# Designing a nanobody against a P-II family nitrogen regulator

How do you grip a surface that puts small greasy side chains right beside charged ones? That was the problem on this P-II family nitrogen regulator from Burkholderiales. The mostly helical site mixes valine, alanine and proline with glutamate and lysine, and covering a charge without giving it a partner generally costs energy.

Target sequence: MKEIKAVIGPQRLEGLYEVLRAVPGFPGMTVSRAEGYVGPSPQFKASIRDQITDHLPRVRLEMLVPDEVAEPLFEAVVKHVKAGAPGDSLVWMTEALRAAFVHKTV

Starting nanobody: EVQLVESGGGLVQAGESLRLSCAASGSIADYIVIGWYRQPPGKQREGVAAIIAGDVIAYAESVKGRFAISKANAKNTVYLQMNSLRPEDTAVYYCKVILPRGSYWGQGTQVTVSS

All structures and outcomes here came from computation, and none from experiment. Numbering runs sequentially along each chain, without an antibody scheme.

At the start, binder Ile32 lay against target Val19, Ala76, Lys79 and His80, while binder Ile52 and Val56 covered target Pro72. Binder Tyr37 hydrogen-bonded to the backbone of target Ala22, and binder Lys96 paired with target Glu18. A script chose edits to the nanobody, and each candidate was compared with the best so far, the working design.

## 1. Tyr31Trp and Ala58Glu

Following these edits, the predicted complex was far less stable, with no reliable binding arrangement. In CDR1, the Tyr31 backbone had hydrogen-bonded to target Lys79; in CDR2, Ala58 had grazed target Val23 and Pro24. A carboxylate may suit that nonpolar patch poorly, but the bulkier tryptophan could also be responsible.

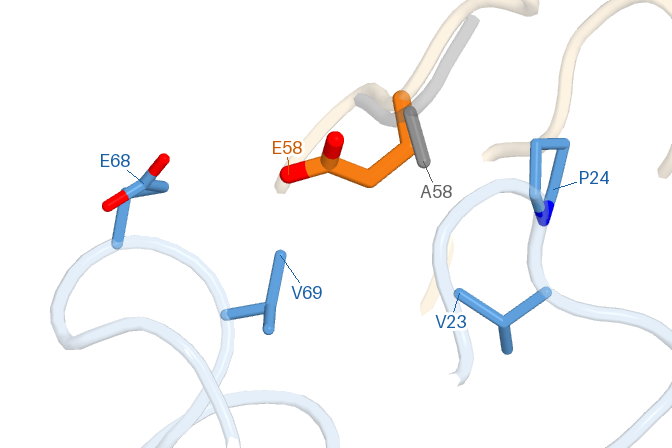
Ala58Glu near target Val23, Pro24, Glu68 and Val69, with the old side chain gray, the new one orange and target residues blue. Dashes in these pictures mark polar contacts in a single prediction; the text goes by what most predictions agree on, which may be fewer bonds.

## 2. Ile98Leu and Pro100Leu

The short version for this CDR3 pair: much worse predicted binding. Ile98 had rested on target Val19, and Pro100 had brushed target Lys79 and Ala83. The candidate found no dependable pose. Both edits kept nonpolar chemistry, so altered shape or the loss of proline's rigidity may have mattered.

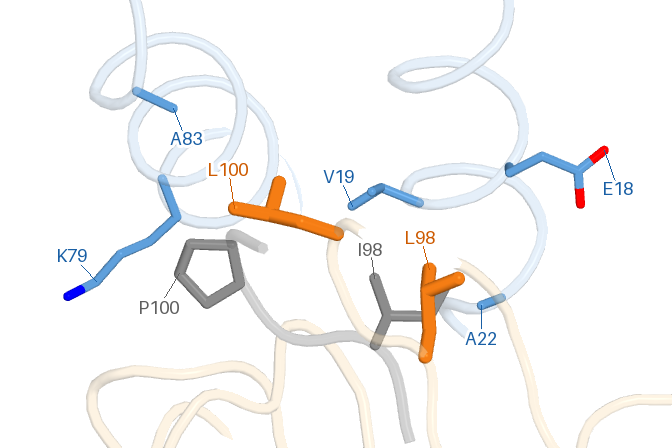
Ile98Leu and Pro100Leu with target Glu18, Val19, Ala22, Lys79 and Ala83.

## 3. Ile52Thr and Val56Ser

Taken together, these CDR2 edits appeared to favor binding in the model, and they entered the working design. Both positions kept touching target Pro72, and both new hydroxyls hydrogen-bonded to target Glu75, something the old hydrocarbons could not do. Binder Lys64 also gained a salt bridge to target Glu68.

Partnering Glu75 plausibly outweighed the costs: binder Glu61 approached the like-charged Glu68, and hydrogen bonds to target Lys79 and Ala22 disappeared.

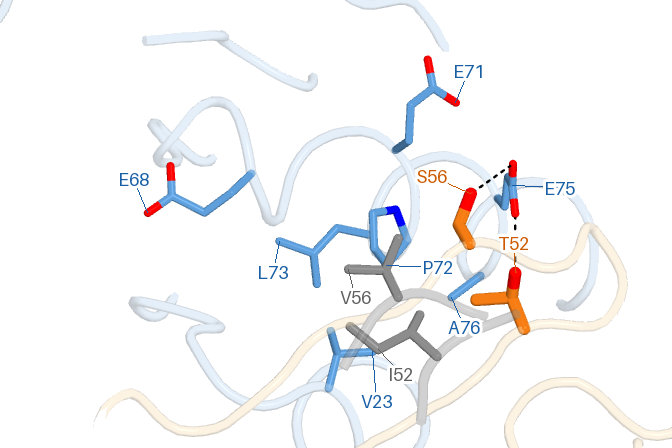
Ile52Thr and Val56Ser with target Val23, Glu71, Pro72 and Glu75.

## 4. Ile57Leu and Tyr59Leu

This binder was expected to hold the target about as tightly as the working design, which stayed unchanged. Before and after, CDR2 position 57 only skimmed target Glu68 and Pro72, and position 59 skimmed target Pro24. Such peripheral contacts probably left little to gain or lose.

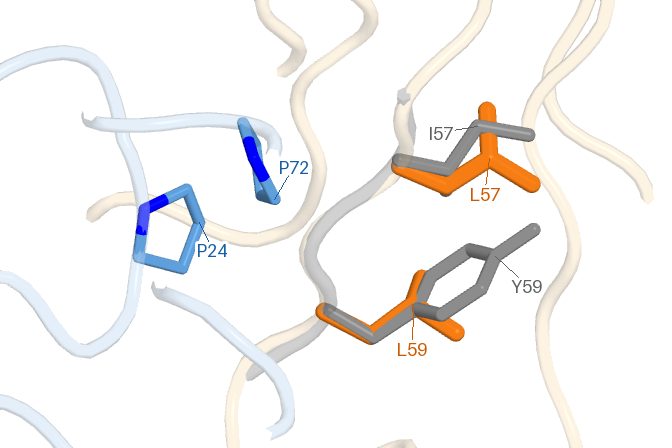
Ile57Leu and Tyr59Leu beside target Pro24 and Pro72.

## 5. Tyr31Phe and Gly102Ala

With these edits the modelled complex was more stable, and both were kept. Phe31 grazed target Lys79 as tyrosine had, and CDR3 position 102 still made no lasting contact. Elsewhere, binder Lys96 formed a salt bridge with target Glu18, and binder Ile98 settled against that glutamate too. An indirect effect on loop shape is possible, though neither edit was isolated.

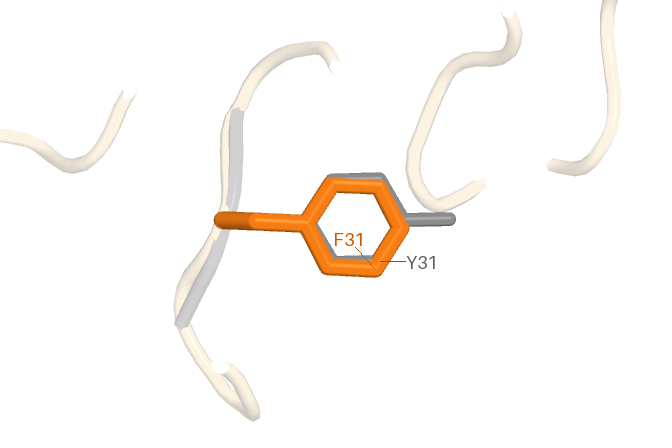
Tyr31Phe, with no target residue near enough to be drawn.

## 6. Asp55Gly, Ser56Val and Ala58Ser

In brief, this CDR2 trio likely bound far worse, and no credible pose emerged. Asp55 and Ala58 had touched the target only lightly, whereas Ser56 had hydrogen-bonded to target Glu75. Valine has no hydroxyl to offer, making it a reasonable suspect among the three.

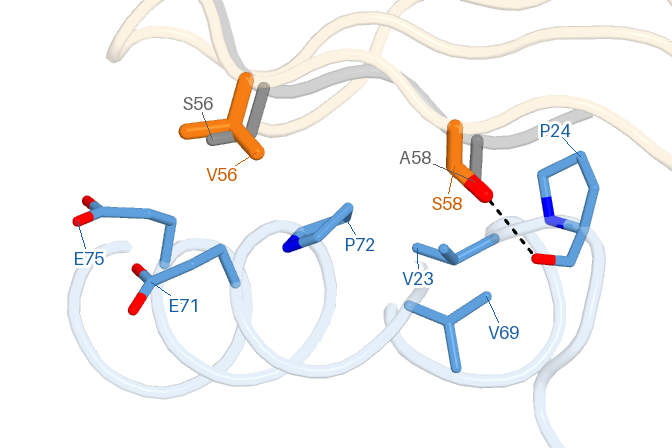
Ser56Val and Ala58Ser with target Val23, Pro24, Pro72 and Glu75.

## 7. Ser56Ala, Ile57Leu and Ser103Gly

As a set, these edits were predicted to disfavor binding. Ala56 still touched target Glu71 and Pro72 but lost the hydrogen bond to target Glu75. In CDR3, Gly103 gave up serine's hydrogen bond to target Glu18. Leu57 stayed peripheral, so removing hydroxyl partners from the glutamates seems the likelier cause.

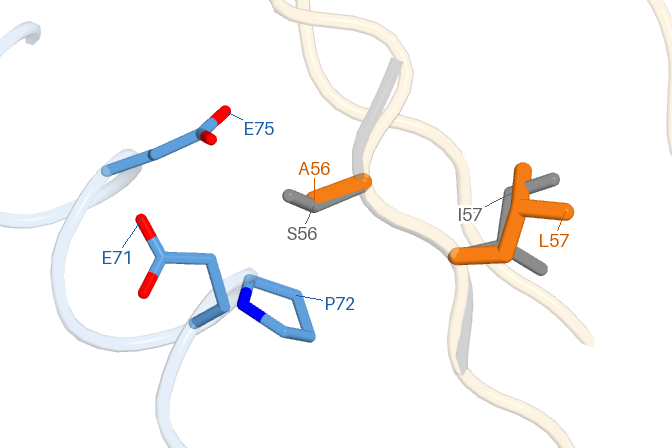
Ser56Ala and Ile57Leu with target Glu71, Pro72 and Glu75.

## 8. Thr52Val, Ile57Leu and Ala102Gly

The computed affinity roughly matched that of the working design, so nothing was adopted. Val52 lost threonine's hydrogen bond to target Glu75 but added contact with target Ala76, and binder Tyr37 regained its bond to target Ala22. Position 57 remained marginal and position 102 out of contact. The hydroxyl at 52 therefore looked dispensable, perhaps because nonpolar contact compensated.

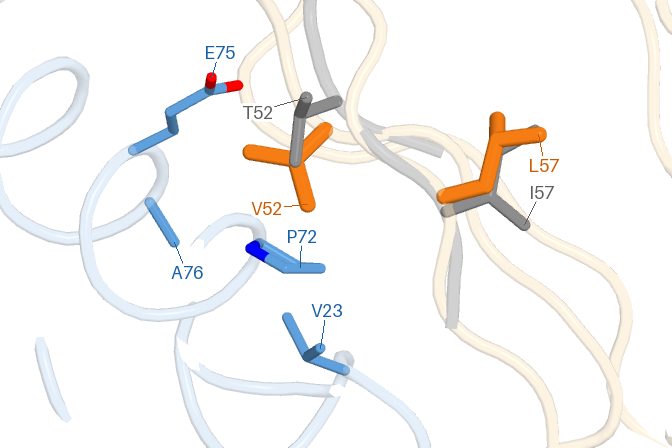
Thr52Val and Ile57Leu with target Val23, Pro72, Glu75 and Ala76.

## 9. Ile32Leu and Ser56Asn

After this pair, predicted stability fell sharply. Leu32 in CDR1 kept target Val19, Lys79 and His80 but no longer reached Ala76. Asn56 preserved serine's contacts, including the hydrogen bond to target Glu75. These small differences hardly explain so large a drop, although they suggest that a hydrogen bond from position 56 was no guarantee.

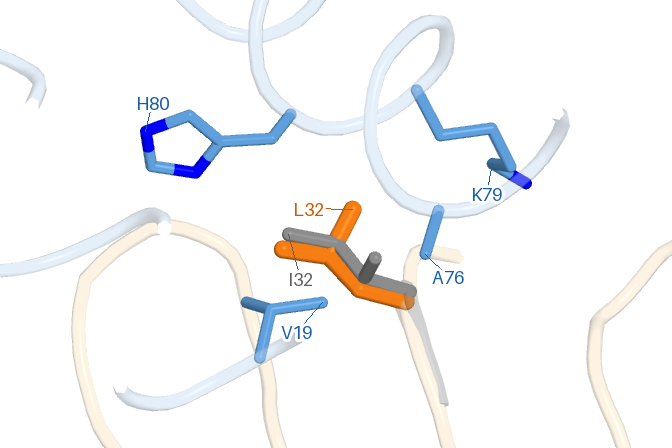
Ile32Leu among target Val19, Ala76, Lys79 and His80.

## 10. Val33Met, Ala53Asp and Tyr59Met

The verdict here was likely no change in binding, and the working design stood. The longer Met33 in CDR1 made firmer contact with target Val23. Asp53 in CDR2 turned alanine's simple contact with target Lys79 into a salt bridge, while Met59 remained at the fringe. Binder Lys96 and Ile98 let go of target Glu18, so gains and losses may have cancelled.

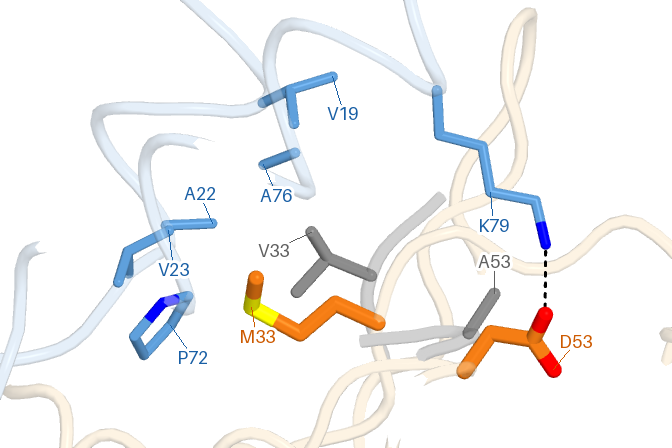
Val33Met and Ala53Asp with target Val19, Ala22, Val23 and Lys79.

## 11. Ala53Pro and Asp55Gly

Together, these CDR2 edits appeared to weaken binding in the model. Pro53 lay against target Lys79 as alanine had, and position 55 still only brushed target Glu75. Binder Lys96 and Ile98 lost target Glu18, this time with no new contact in exchange. Changed backbone flexibility might have shifted the binder.

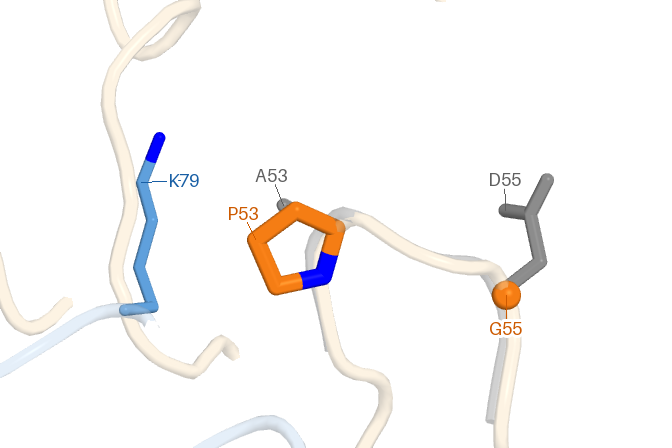
Ala53Pro and Asp55Gly beside target Lys79.

## 12. Ile34Leu, Thr52Ile and Asp55Gly

This binder was predicted to bind more avidly, and it became the working design. Ile52 traded the hydrogen bond to target Glu75 for broader contact, spanning target Val23, Pro72, Glu75 and Ala76. Binder Val33 and Tyr37 engaged target Ala22, and binder Ala50 met target Pro24, although the salt bridge to target Glu18 went.

Leu34 in CDR1 made no steady contact, and Gly55 stayed marginal but removed a negative charge near Glu75. Fuller coverage of the nonpolar patch is a plausible explanation, without credit going to any single edit.

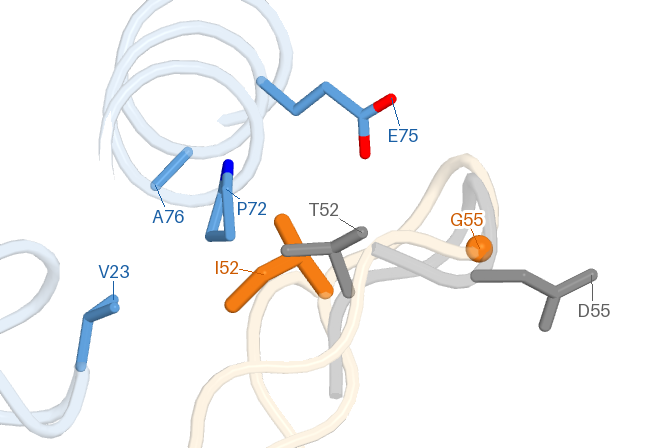
Thr52Ile and Asp55Gly with target Val23, Pro72, Glu75 and Ala76.

## 13. Gly54Asp and Tyr59Asn

These CDR2 edits left the computed complex far less stable. Gly54 had sat lightly beside target Glu75 and Lys79, whereas Asp54 touched target Pro72. Binder Ile52 lost Glu75 and target Ala76, and the binder's Ser56 backbone lost its hydrogen bond to Glu75. With Asn59 still peripheral, the likelier explanation is that added bulk and negative charge at 54 displaced the loop.

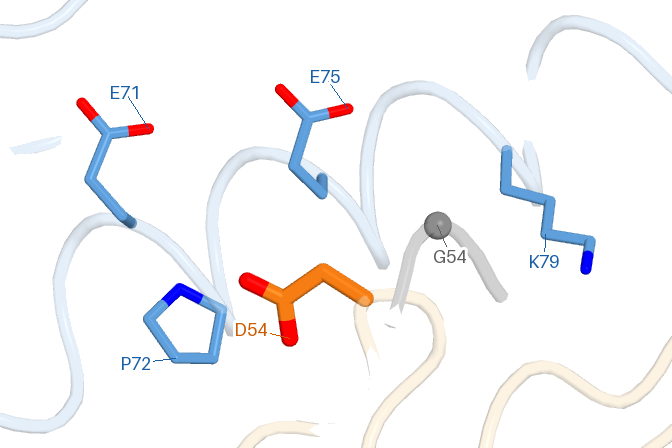
Gly54Asp with target Glu71, Pro72, Glu75 and Lys79.

## 14. Ser56Asn and Ile57Thr

The upshot for this pair was much weaker predicted binding. Ser56 had hydrogen-bonded to target Glu75 through both side chain and backbone; Asn56 kept only the contact with target Pro72. Thr57 grazed Pro72 as isoleucine had. Asparagine had now appeared in two heavy losses, hinting that its larger amide fitted poorly here.

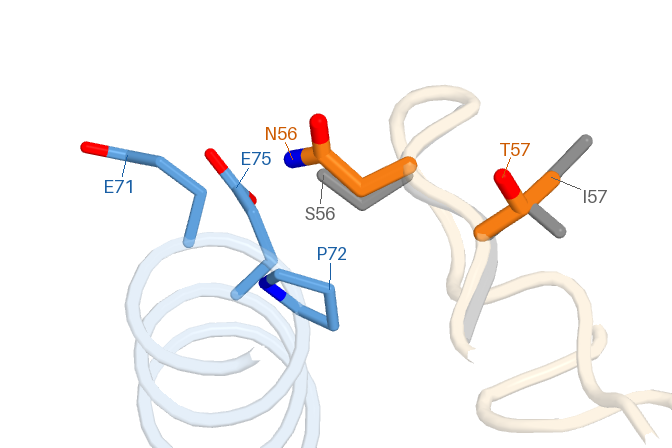
Ser56Asn and Ile57Thr with target Glu71, Pro72 and Glu75.

## 15. Ser56Val and Ala102Gly

In combination, these edits were predicted to disfavor binding strongly. Val56 still met target Pro72 but made no hydrogen bond to target Glu75, and new bonds from binder Lys96 and Ser103 to target Glu18 did not rescue it. Position 102 remained out of contact, and glycine there had been tolerated in candidate 8, which points toward the loss of serine.

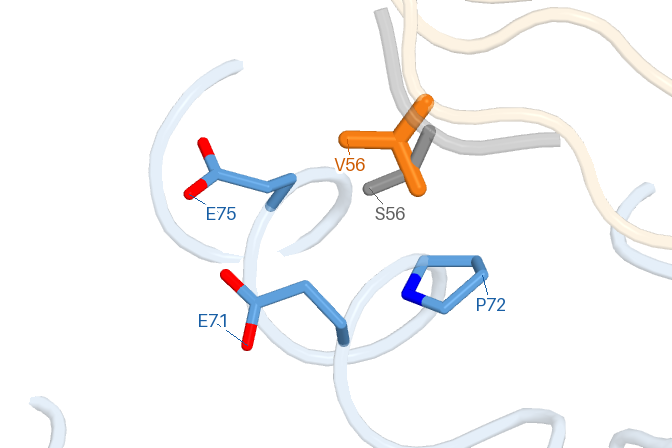
Ser56Val with target Glu71, Pro72 and Glu75.

## 16. Ser56Ile and Ala58Ser

This binder was expected to hold on far less tightly than the working design. Ile56 retained only target Pro72, and binder Ile52 slipped off target Glu75 and Ala76. Ser58 left Pro72 and hydrogen-bonded to the backbone of target Pro24, while binder Asp30 paired with target Lys79. The new polar contacts apparently could not replace the hold on Glu75.

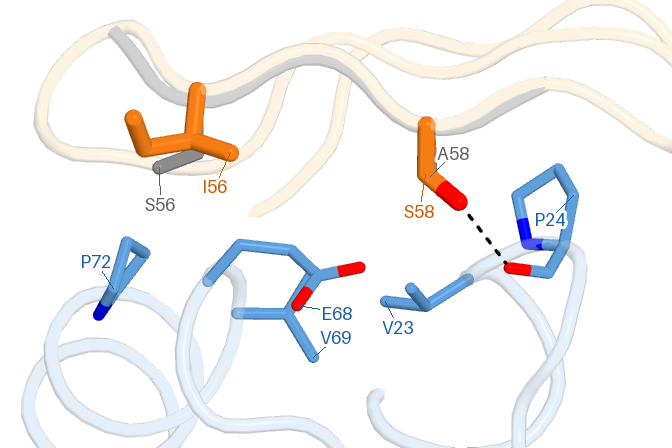
Ser56Ile and Ala58Ser with target Val23, Pro24, Glu68 and Pro72, the old binder laid onto the new pose.

## 17. Val33Thr, Ala53Ile and Gly54Pro

Following these edits, the predicted complex was much less stable and had no trustworthy pose. Val33 had rested on target Ala22, Ala53 on target Lys79, and Gly54 had grazed target Glu75 and Lys79. A hydroxyl against a nonpolar spot, extra bulk or a constrained backbone could each have contributed.

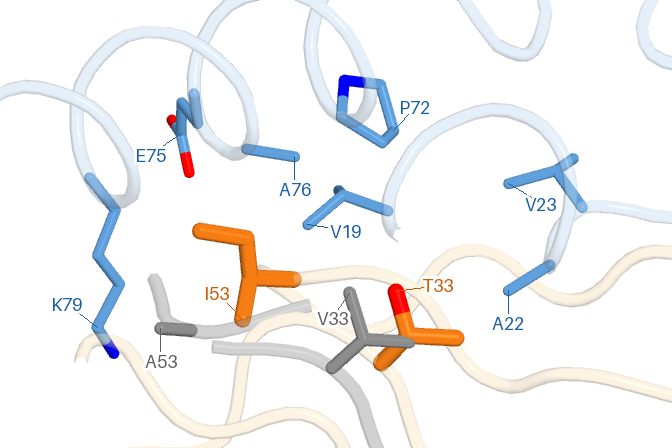
Ala53Ile and Val33Thr with target Ala22, Val23, Glu75 and Lys79.

## 18. Ser56Lys, Ile57Asn and Ala58Asp

The short answer for this trio: likely far worse binding, with no convincing pose. All three original residues had touched target Pro72, Ile57 only lightly. Lysine might seem a natural partner for target Glu75, but its long chain probably could not mimic serine's close hydrogen bonds. Asp58 also introduced charge where alanine had met a nonpolar ring.

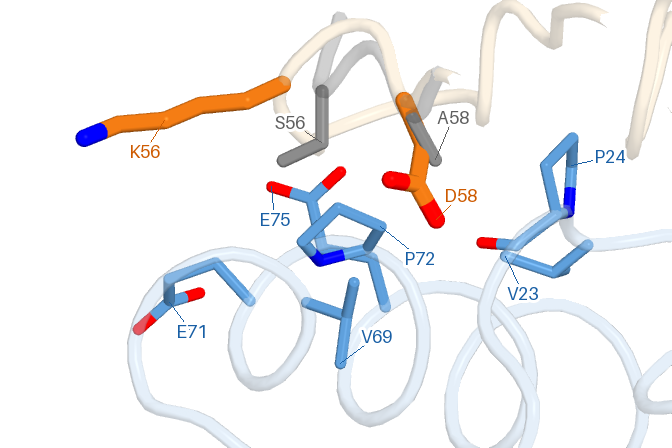
Ser56Lys and Ala58Asp with target Val23, Pro24, Pro72 and Glu75, the variant laid onto the earlier design's pose.

## What this target wants from a binder

The best design was candidate 12, predicted to bind far better than the start and with a confidently modelled interface. It carried Tyr31Phe, Ile34Leu, Asp55Gly, Val56Ser and Gly102Ala, with position 52 back at isoleucine.

Final nanobody: EVQLVESGGGLVQAGESLRLSCAASGSIADFIVLGWYRQPPGKQREGVAAIIAGGSIAYAESVKGRFAISKANAKNTVYLQMNSLRPEDTAVYYCKVILPRASYWGQGTQVTVSS

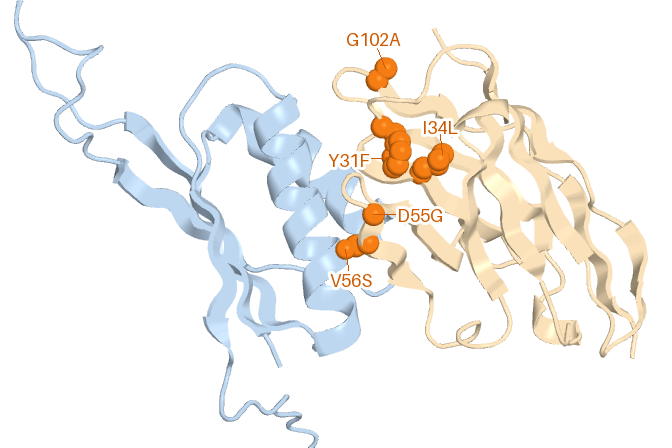
The whole final complex, with the target pale blue, the binder pale orange and side chains that differ from the start as orange spheres.

The predictions favored nonpolar coverage plus a small polar anchor. The clearest preference was serine at binder position 56, touching target Pro72 and hydrogen-bonding to target Glu75. Every candidate that replaced it fared worse, though always alongside other edits. Next to it, the best design used Ile52 to span target Val23, Pro72 and Ala76.

The remaining interface was largely nonpolar. Binder Ile32 and Ile98 covered target Val19, Val33 and Tyr37 held target Ala22, and Ala50, Ala53 and Pro100 met target Pro24, Lys79 and Ala83, respectively. Binder positions 57 and 59 tolerated leucine, and extra salt bridges did not reliably improve predicted binding.

On the weaker evidence of combined edits, the predictions favored keeping the binder's Gly54 and Ala58 and the shapes of Ile32, Ile98 and Pro100. They argued against acidic side chains at 54 or 58, and above all against larger or purely hydrocarbon side chains at 56.